# Reshaping a minibinder against a Streptomyces DUF3558 protein

The target is a DUF3558 domain-containing protein from Streptomyces. Its binding site spans helices, strands and loops, mixing small polar residues with aromatic and charged ones.

Target sequence: MLTTVVLLALTAACSAGGGAGSGDGTSAPAPSKPPVPAGPGAEELVEDLRSGPGGEDLGEVRDNSSTCSNEAAGGDSHERDCRRLLVTDQVSVYEFPVDDVAVEWVNRYGEFHGEEWRRVDRFALVWNTPEQEAVPAERRDEITELVENRLGEG

Starting minibinder, 92 residues: SKAIRVLEEIIAETKDPETRKILEEFLKILKDLEAKNDGSEETKKAFARRLRELGRKYGVSEDPELLKIIMRVAKLMGDPDLRQAIHSMLMQ

The two are predicted to dock like this:
């Protein structure tokens, strides 16, 4: 279930030429190179949850990034897009490019009836599918703590 | 669907013509998806794109009354993928 490195690092690419002298007079070598965020991405967080307490209950992991990333859906990127969205039976993990974007999403949706949104750094943990709505608060707290601990390791 | 019925009721009660126009375009997208949804990734991508284009066209993310209405409709969507796409529309 991995997106290719090219997609993540397409900060680079045209490939073209990649490096030097690229482009036919256009320019921008690097505008498509957003910095790769430090630390784990959504895929690593979900892997940690699967390896930890209750991990078998995550079920099949679905990559729904095309619902919140215009680039993943084949369009022009937007500054408020997610970077990745992974959906499990126990929680959805939104990954954003920077913390400020996660704050904007959680502020907009955090009091939405029947949905719970918790921000941890540049991520949001969300409970809003039928399976996720059944997850008790104690398990949501456990998932949150696992994610907080992983991200605190640096 | 319940989301569509609620949106139709809201449109009928909306007095501002510009707001009604935007909500009618939103309604059309939801009805088209209900009619054409085959569960495919292509349909999901196309729907997400139409919603984002609508959000940009009318600046929905900057209009508190439109935000409230569309968020209420999103809450009634039974399909999580559709709800996620509407959430993204409102961030444009």
């Amino acid at each position: 279930m991995l997106t290719t490195v090219v997609l993540l690092a397409l900060t680079a690419a045209c490939s073209a030429g990649g490096g030097a002298g690229s482009g036919d007079g256009t320019s921008a070598p690097a505008p498509s190179k957003p910095p790769v965020p430090a630390g784990p991405g959504a895929e690593e967080l979900v892997e940690d949850l699967r390896s930890g307490p209750g991990g078998e209950d995550l079920g099949e992991v679905r990559d729904n990034s095309s619902t919140c990333s215009n680039e993943a859906a084949g369009g022009d990127s937007h500054e408020r897009d997610c970077r990745r969205l992974l959906v499990t039976d126990q929680v959805s993990v939104y990954e954003f490019p920077v913390d400020d974007v996660a704050v904007e999403w959680v502020n907009r949706y955090g009091e939405f009836h029947g949905e719970e949104w918790r921000r941890v750094d540049r991520f949001a943990l969300v409970w809003n599918t039928p399976e996720q709505e059944a997850v008790p608060a104690e398990r949501r707290d456990e998932i949150t703590e696992l994610v907080e601990n992983r991200l605190g390791e640096g | 669907s319940k989301a569509i019925r609620v949106l139709e009721e809201i449109i009928a009660e909306t007095k501002d013509p510009e707001t009604r126009k935007i909500l009618e375009e939103f309604l059309k997208i939801l009805k088209d998806l209900e009619a054409k949804n085959d569960g495919s990734e292509e349909t999901k991508k196309a729907f997400a794109r139409r919603l984002r284009e609508l959000g940009r066209k009318y600046g929905v993310s900057e209009d508190p009354e439109l935000l409230k209405i569309i968020m209420r409709v999103a809450k009634l969507m039974g399909d999580p993928d559709l709800r996620q796409a509407i959430h993204s529309m409102l961030m444009q």

All structures and binding outcomes here are computational estimates, and none has been measured. Each step makes substitutions in the baseline, the best binder so far, and is compared with it.

## 1. What do R52→N, R83→T and Q84→R do?

They are predicted to weaken binding, so the baseline stays. N52 loses hydrogen bonds to target T67 and N70, and T83 loses the salt bridge to target E115. R84 lies along target T67 to N70, but the whole binder sits differently, which obscures individual effects.

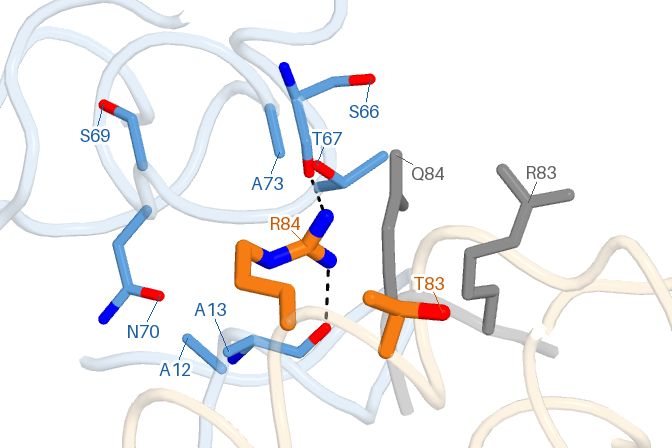
Q84→R and R83→T near target T67 and N70, with the old binder overlaid on the new pose (old side chains gray, new orange, target residues blue). These views use one predicted model apiece and draw its polar contacts as dashes; the text counts only contacts that most of the models share.

## 2. How do T43→Q, R52→F and H87→E fare?

This design is predicted to bind far more tightly and becomes the baseline. F52 trades arginine's hydrogen bonds for packing along target T67 to N70, a stretch that may suit a flat ring. E87 gains a hydrogen bond to target H113, despite the like charge of target E115 nearby. Q43 makes no lasting contact, though the credit cannot be divided.

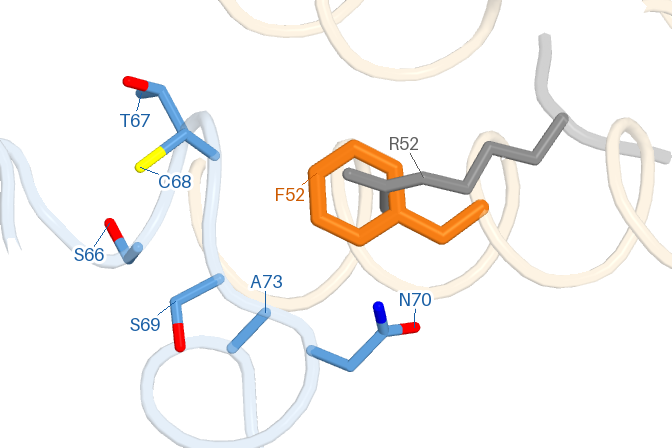
R52→F beside target T67, C68, S69 and N70.

## 3. What follows from L33→H, K45→A and M71→L?

The set is predicted to be beneficial and is carried forward. A45 still touches target A73 but leaves target S66, while L71 shifts from target Y109 and H113 to target F112. H33 has no stable target partner. Compact nonpolar groups may fit these spots better.

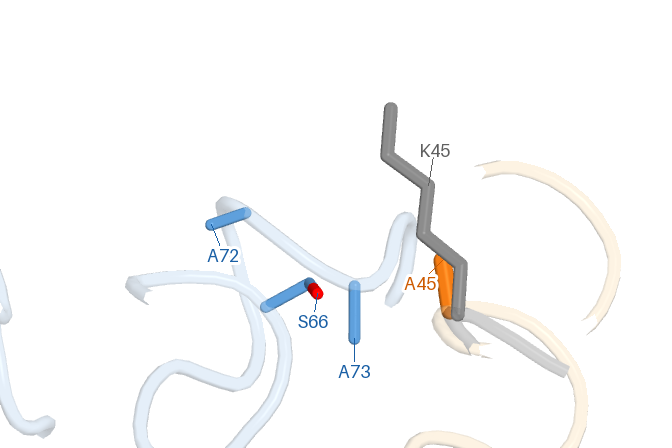
K45→A near target S66, A72 and A73.

## 4. What about I22→V, L67→V and D79→N?

Together they are predicted to be neutral and are not kept. V67 rests against target F112 as leucine did, and positions 22 and 79 have no steady partner before or after, consistent with little change.

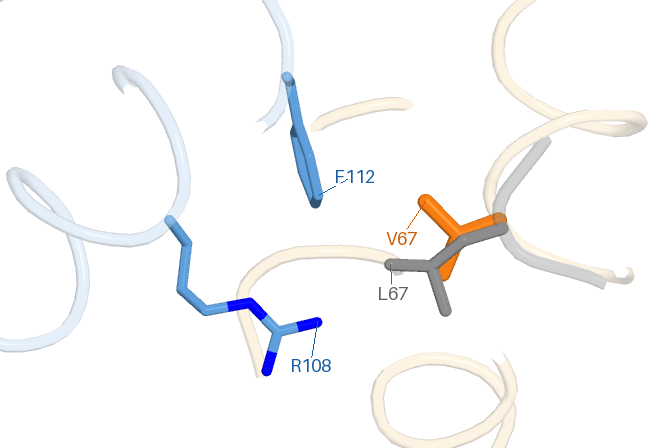
L67→V near target R108 and F112.

## 5. Where do F52→R, Q84→F and E87→F lead?

The variant scores far below the baseline and is dropped. R52 again forms hydrogen bonds around target N70. The new rings find aromatic neighbours, but F84 gives up hydrogen bonds to target Y94 and Y109, and F87 the one to target H113. Added packing may not repay burying polar groups without partners.

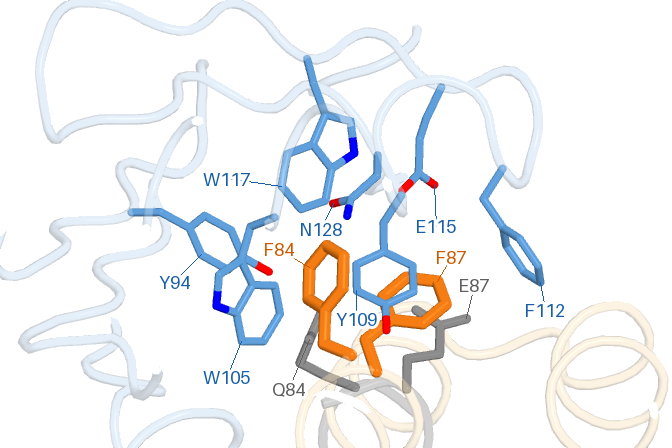
Q84→F and E87→F among target Y94, W105, Y109 and W117.

## 6. What happens with I22→V, P80→T and L90→A?

They are predicted to strengthen binding, giving a new baseline. T80 reaches target T129. A90 leaves target F112 for target R108 and Y109, and its backbone hydrogen-bonds to that arginine, perhaps because a small side chain lets the helix approach. V22 stays out of contact, while binder K75 and R83 gain salt bridges to target E133.

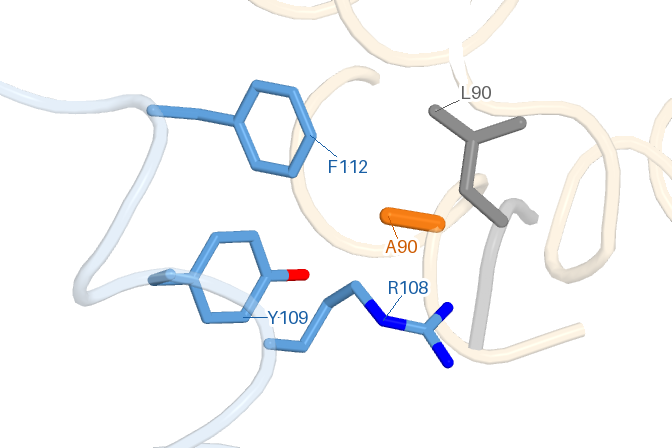
L90→A beside target R108, Y109 and F112.

## 7. How do A48→K, R49→G and Q84→V compare?

This is expected to be a much weaker binder and is discarded. K48 adds hydrogen bonds to target T67 and N70, but G49 loses its hold on target A73 and G74, and V84 cannot keep glutamine's bonds to target N64, S92 and N128. Glycine may also destabilize the helix.

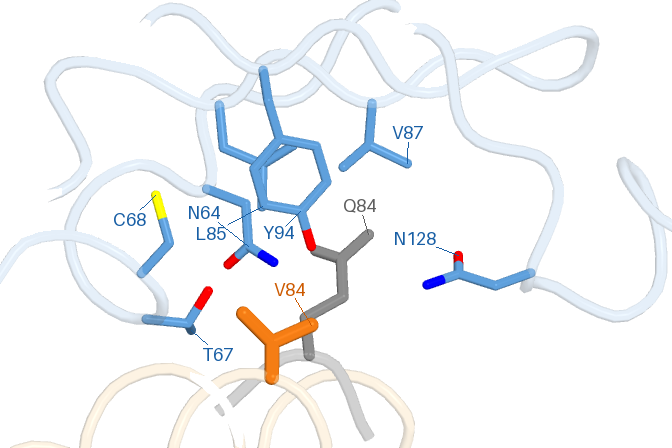
Q84→V near target N64, T67, C68 and N128.

## 8. What comes of F52→L, L71→T and A85→I?

They are predicted to be strongly deleterious, and the baseline stands. L52 loses contact with target T67, and T71 with target Y109. I85 touches target T67 just as alanine did. Thinner packing at binder positions 52 and 71 is a plausible cause.

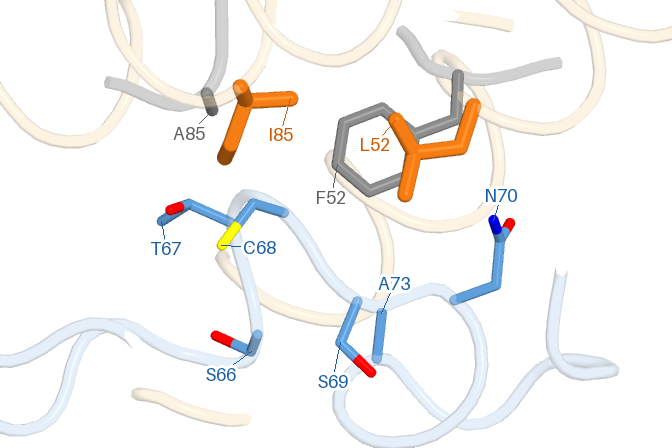
F52→L and A85→I around target T67 and N70.

## 9. What is the effect of K44→T, S88→V and M91→Q?

The design scores far below the baseline and is set aside. Previously, K44 hydrogen-bonded to target N64, S88 bonded to target T67's backbone, and M91 nestled among target R80, E104, W105, R108 and Y109. The variant cannot be placed reliably on the target, so its contacts are unknown and offer no explanation.

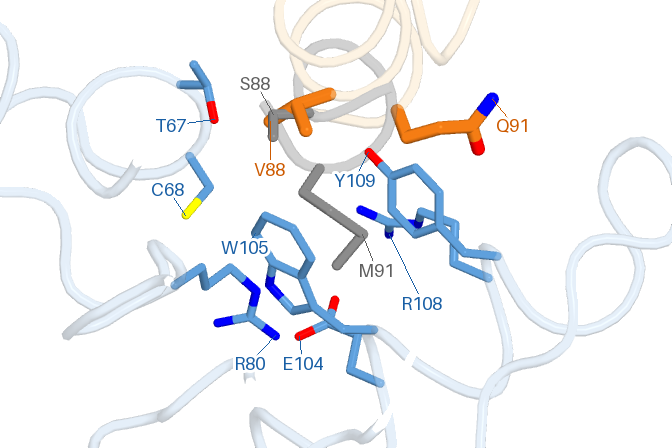
M91→Q and S88→V with target T67, W105, R108 and Y109.

## 10. How does the binder respond to F52→R, E87→M and M91→F?

It is predicted to bind more weakly, so nothing is kept. R52 replaces ring packing with hydrogen bonds around target N70, and M87 loses the bond to target N128 while touching target F112. F91 keeps methionine's neighbours, which suggests, without proving, that the cost lies with the other substitutions.

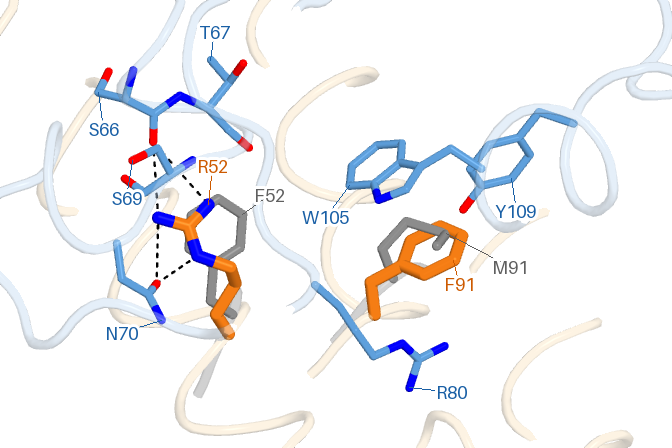
M91→F and F52→R with target N70, R80, W105 and Y109.

## 11. What do E62→D, T80→L and Q84→Y bring?

They are predicted to weaken binding greatly and are dropped. D62 has no target partner, and L80 still meets target T129. Y84 keeps hydrogen bonds to target S92 and N128 and adds packing, but both it and binder K44 lose their bonds to target N64. The ring may be too bulky here.

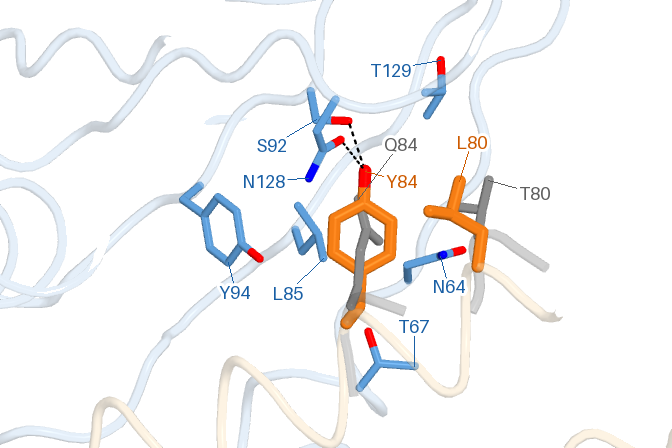
Q84→Y and T80→L near target N64, S92, N128 and T129.

## 12. How do E41→Q, R49→N and L71→M turn out?

The result scores below the baseline, which is retained. Q41 loses the hydrogen bond to target S66, and the shorter N49 no longer bonds to target A73's backbone. M71 keeps target F112 but loses target Y109. These separate losses may add up.

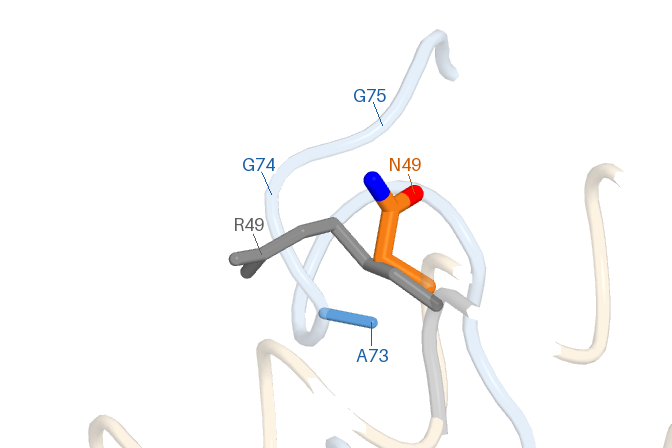
R49→N beside target A73, G74 and G75.

## 13. What if the substitutions are F52→L, L67→M and R83→E?

This design is predicted to bind much more weakly and is discarded. E83 loses the salt bridge to target E133 and sits near target E115, where repulsion is likely. L52 again loses target T67, while M67 stays on target F112.

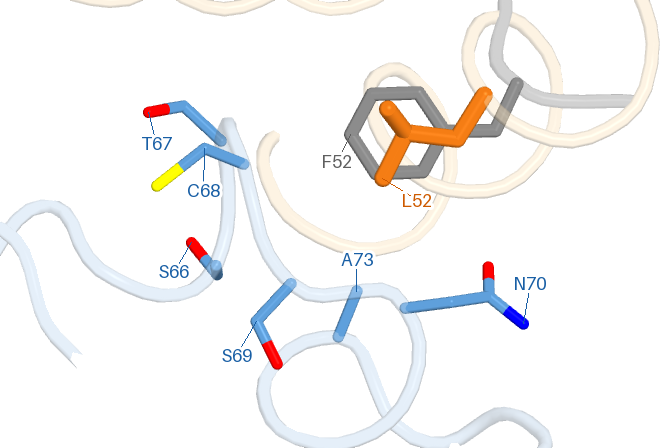
F52→L near target T67, C68, S69 and N70.

## 14. What results from A45→V, E62→P and E87→N?

The combination is predicted to be strongly deleterious and is not adopted. V45 still touches target A73, and P62 makes no regular contact. N87 stays on target Y109 but loses the bond to target N128, and binder K75 loses its salt bridge. These changes explain so large a drop only partly.

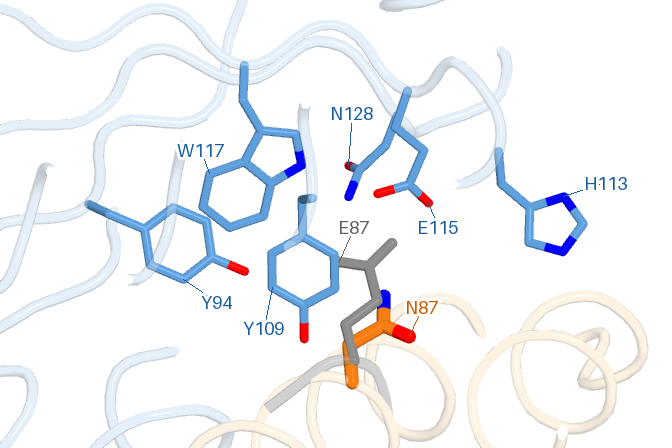
E87→N among target Y109, H113, E115 and N128.

## 15. Where do F52→L, A85→P and E87→L leave the design?

It is expected to be a weaker binder, so the baseline holds. L52 loses target T67, and L87 cannot make glutamate's bond to target N128. P85 keeps alanine's contact with target T67, though proline may strain the helix.

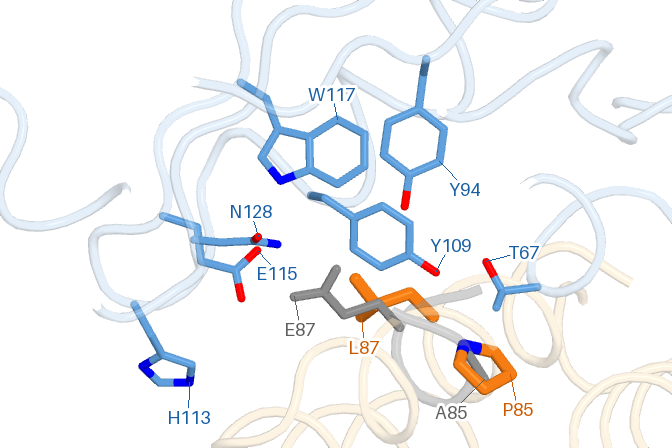
E87→L and A85→P near target T67, Y109 and N128.

## 16. How do L67→I, T80→P and A90→L perform?

They are predicted to weaken binding and are left behind. I67 stays on target F112, while the others reverse substitutions from step 6. P80 loses target T129, L90 returns to target F112, and the salt bridges to target E133 disappear. This supports the value of T80 and A90 without separating them.

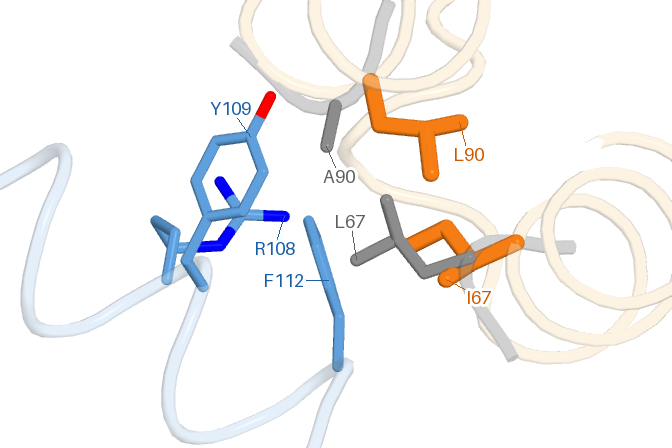
A90→L and L67→I beside target R108, Y109 and F112.

## 17. What changes with R56→E, R83→Y and Q84→F?

The variant scores far below the baseline and is dropped. E56 loses the hydrogen bond to target N70, and Y83 trades the salt bridge to target E133 for a hydrogen bond to target E115. F84 lies against target L85, V87 and Y94 but lacks glutamine's polar bonds, a probable cost.

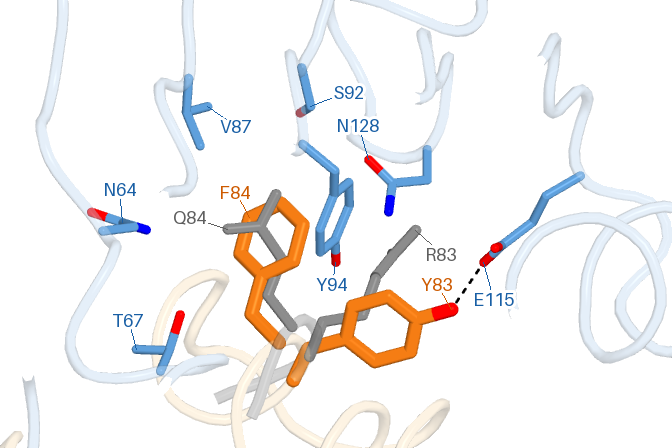
Q84→F and R83→Y near target V87, Y94, E115 and N128.

## Which design comes out best?

The baseline from step 6 is predicted to bind far more tightly than the start, with a confidently modelled interface. It carries I22→V, L33→H, T43→Q, K45→A, R52→F, M71→L, P80→T, H87→E and L90→A.

Final sequence: SKAIRVLEEIIAETKDPETRKVLEEFLKILKDHEAKNDGSEEQKAAFARRLFELGRKYGVSEDPELLKIILRVAKLMGDTDLRQAIESMAMQ

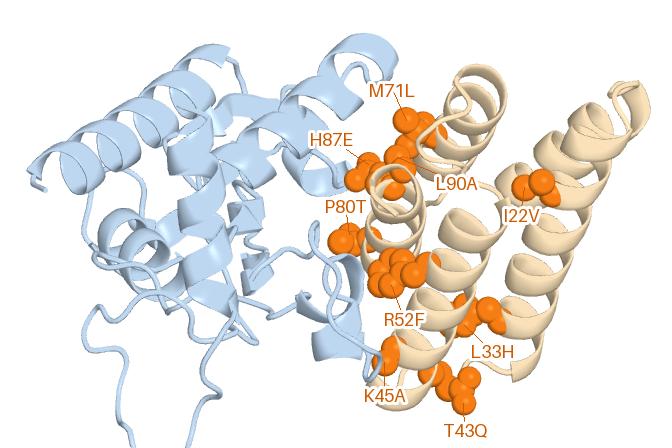
The final complex, with the target pale blue, the binder pale orange and side chains that differ from the start as orange spheres.

## What does this target want from a binder?

Because substitutions come in groups, single-position preferences are inferences. On the binder's third helix, the predictions favor an aromatic F52 against target T67 and N70, a small A45, and a long R49 reaching target A73's backbone. On the fourth, they favor nonpolar residues at 67 and 71 against target F112.

On the fifth helix, they favor a positive R83 near target E133, hydrogen-bonding Q84 and E87, and compact T80 and A90. Binder M91 supplies hydrophobic packing beside target W105 and Y109.

The predictions disfavor every set that removes binder R83, replaces Q84 or E87, or swaps F52 for leucine or arginine. Above all, they argue against trading the polar partners of positions 84 and 87 for hydrophobic bulk.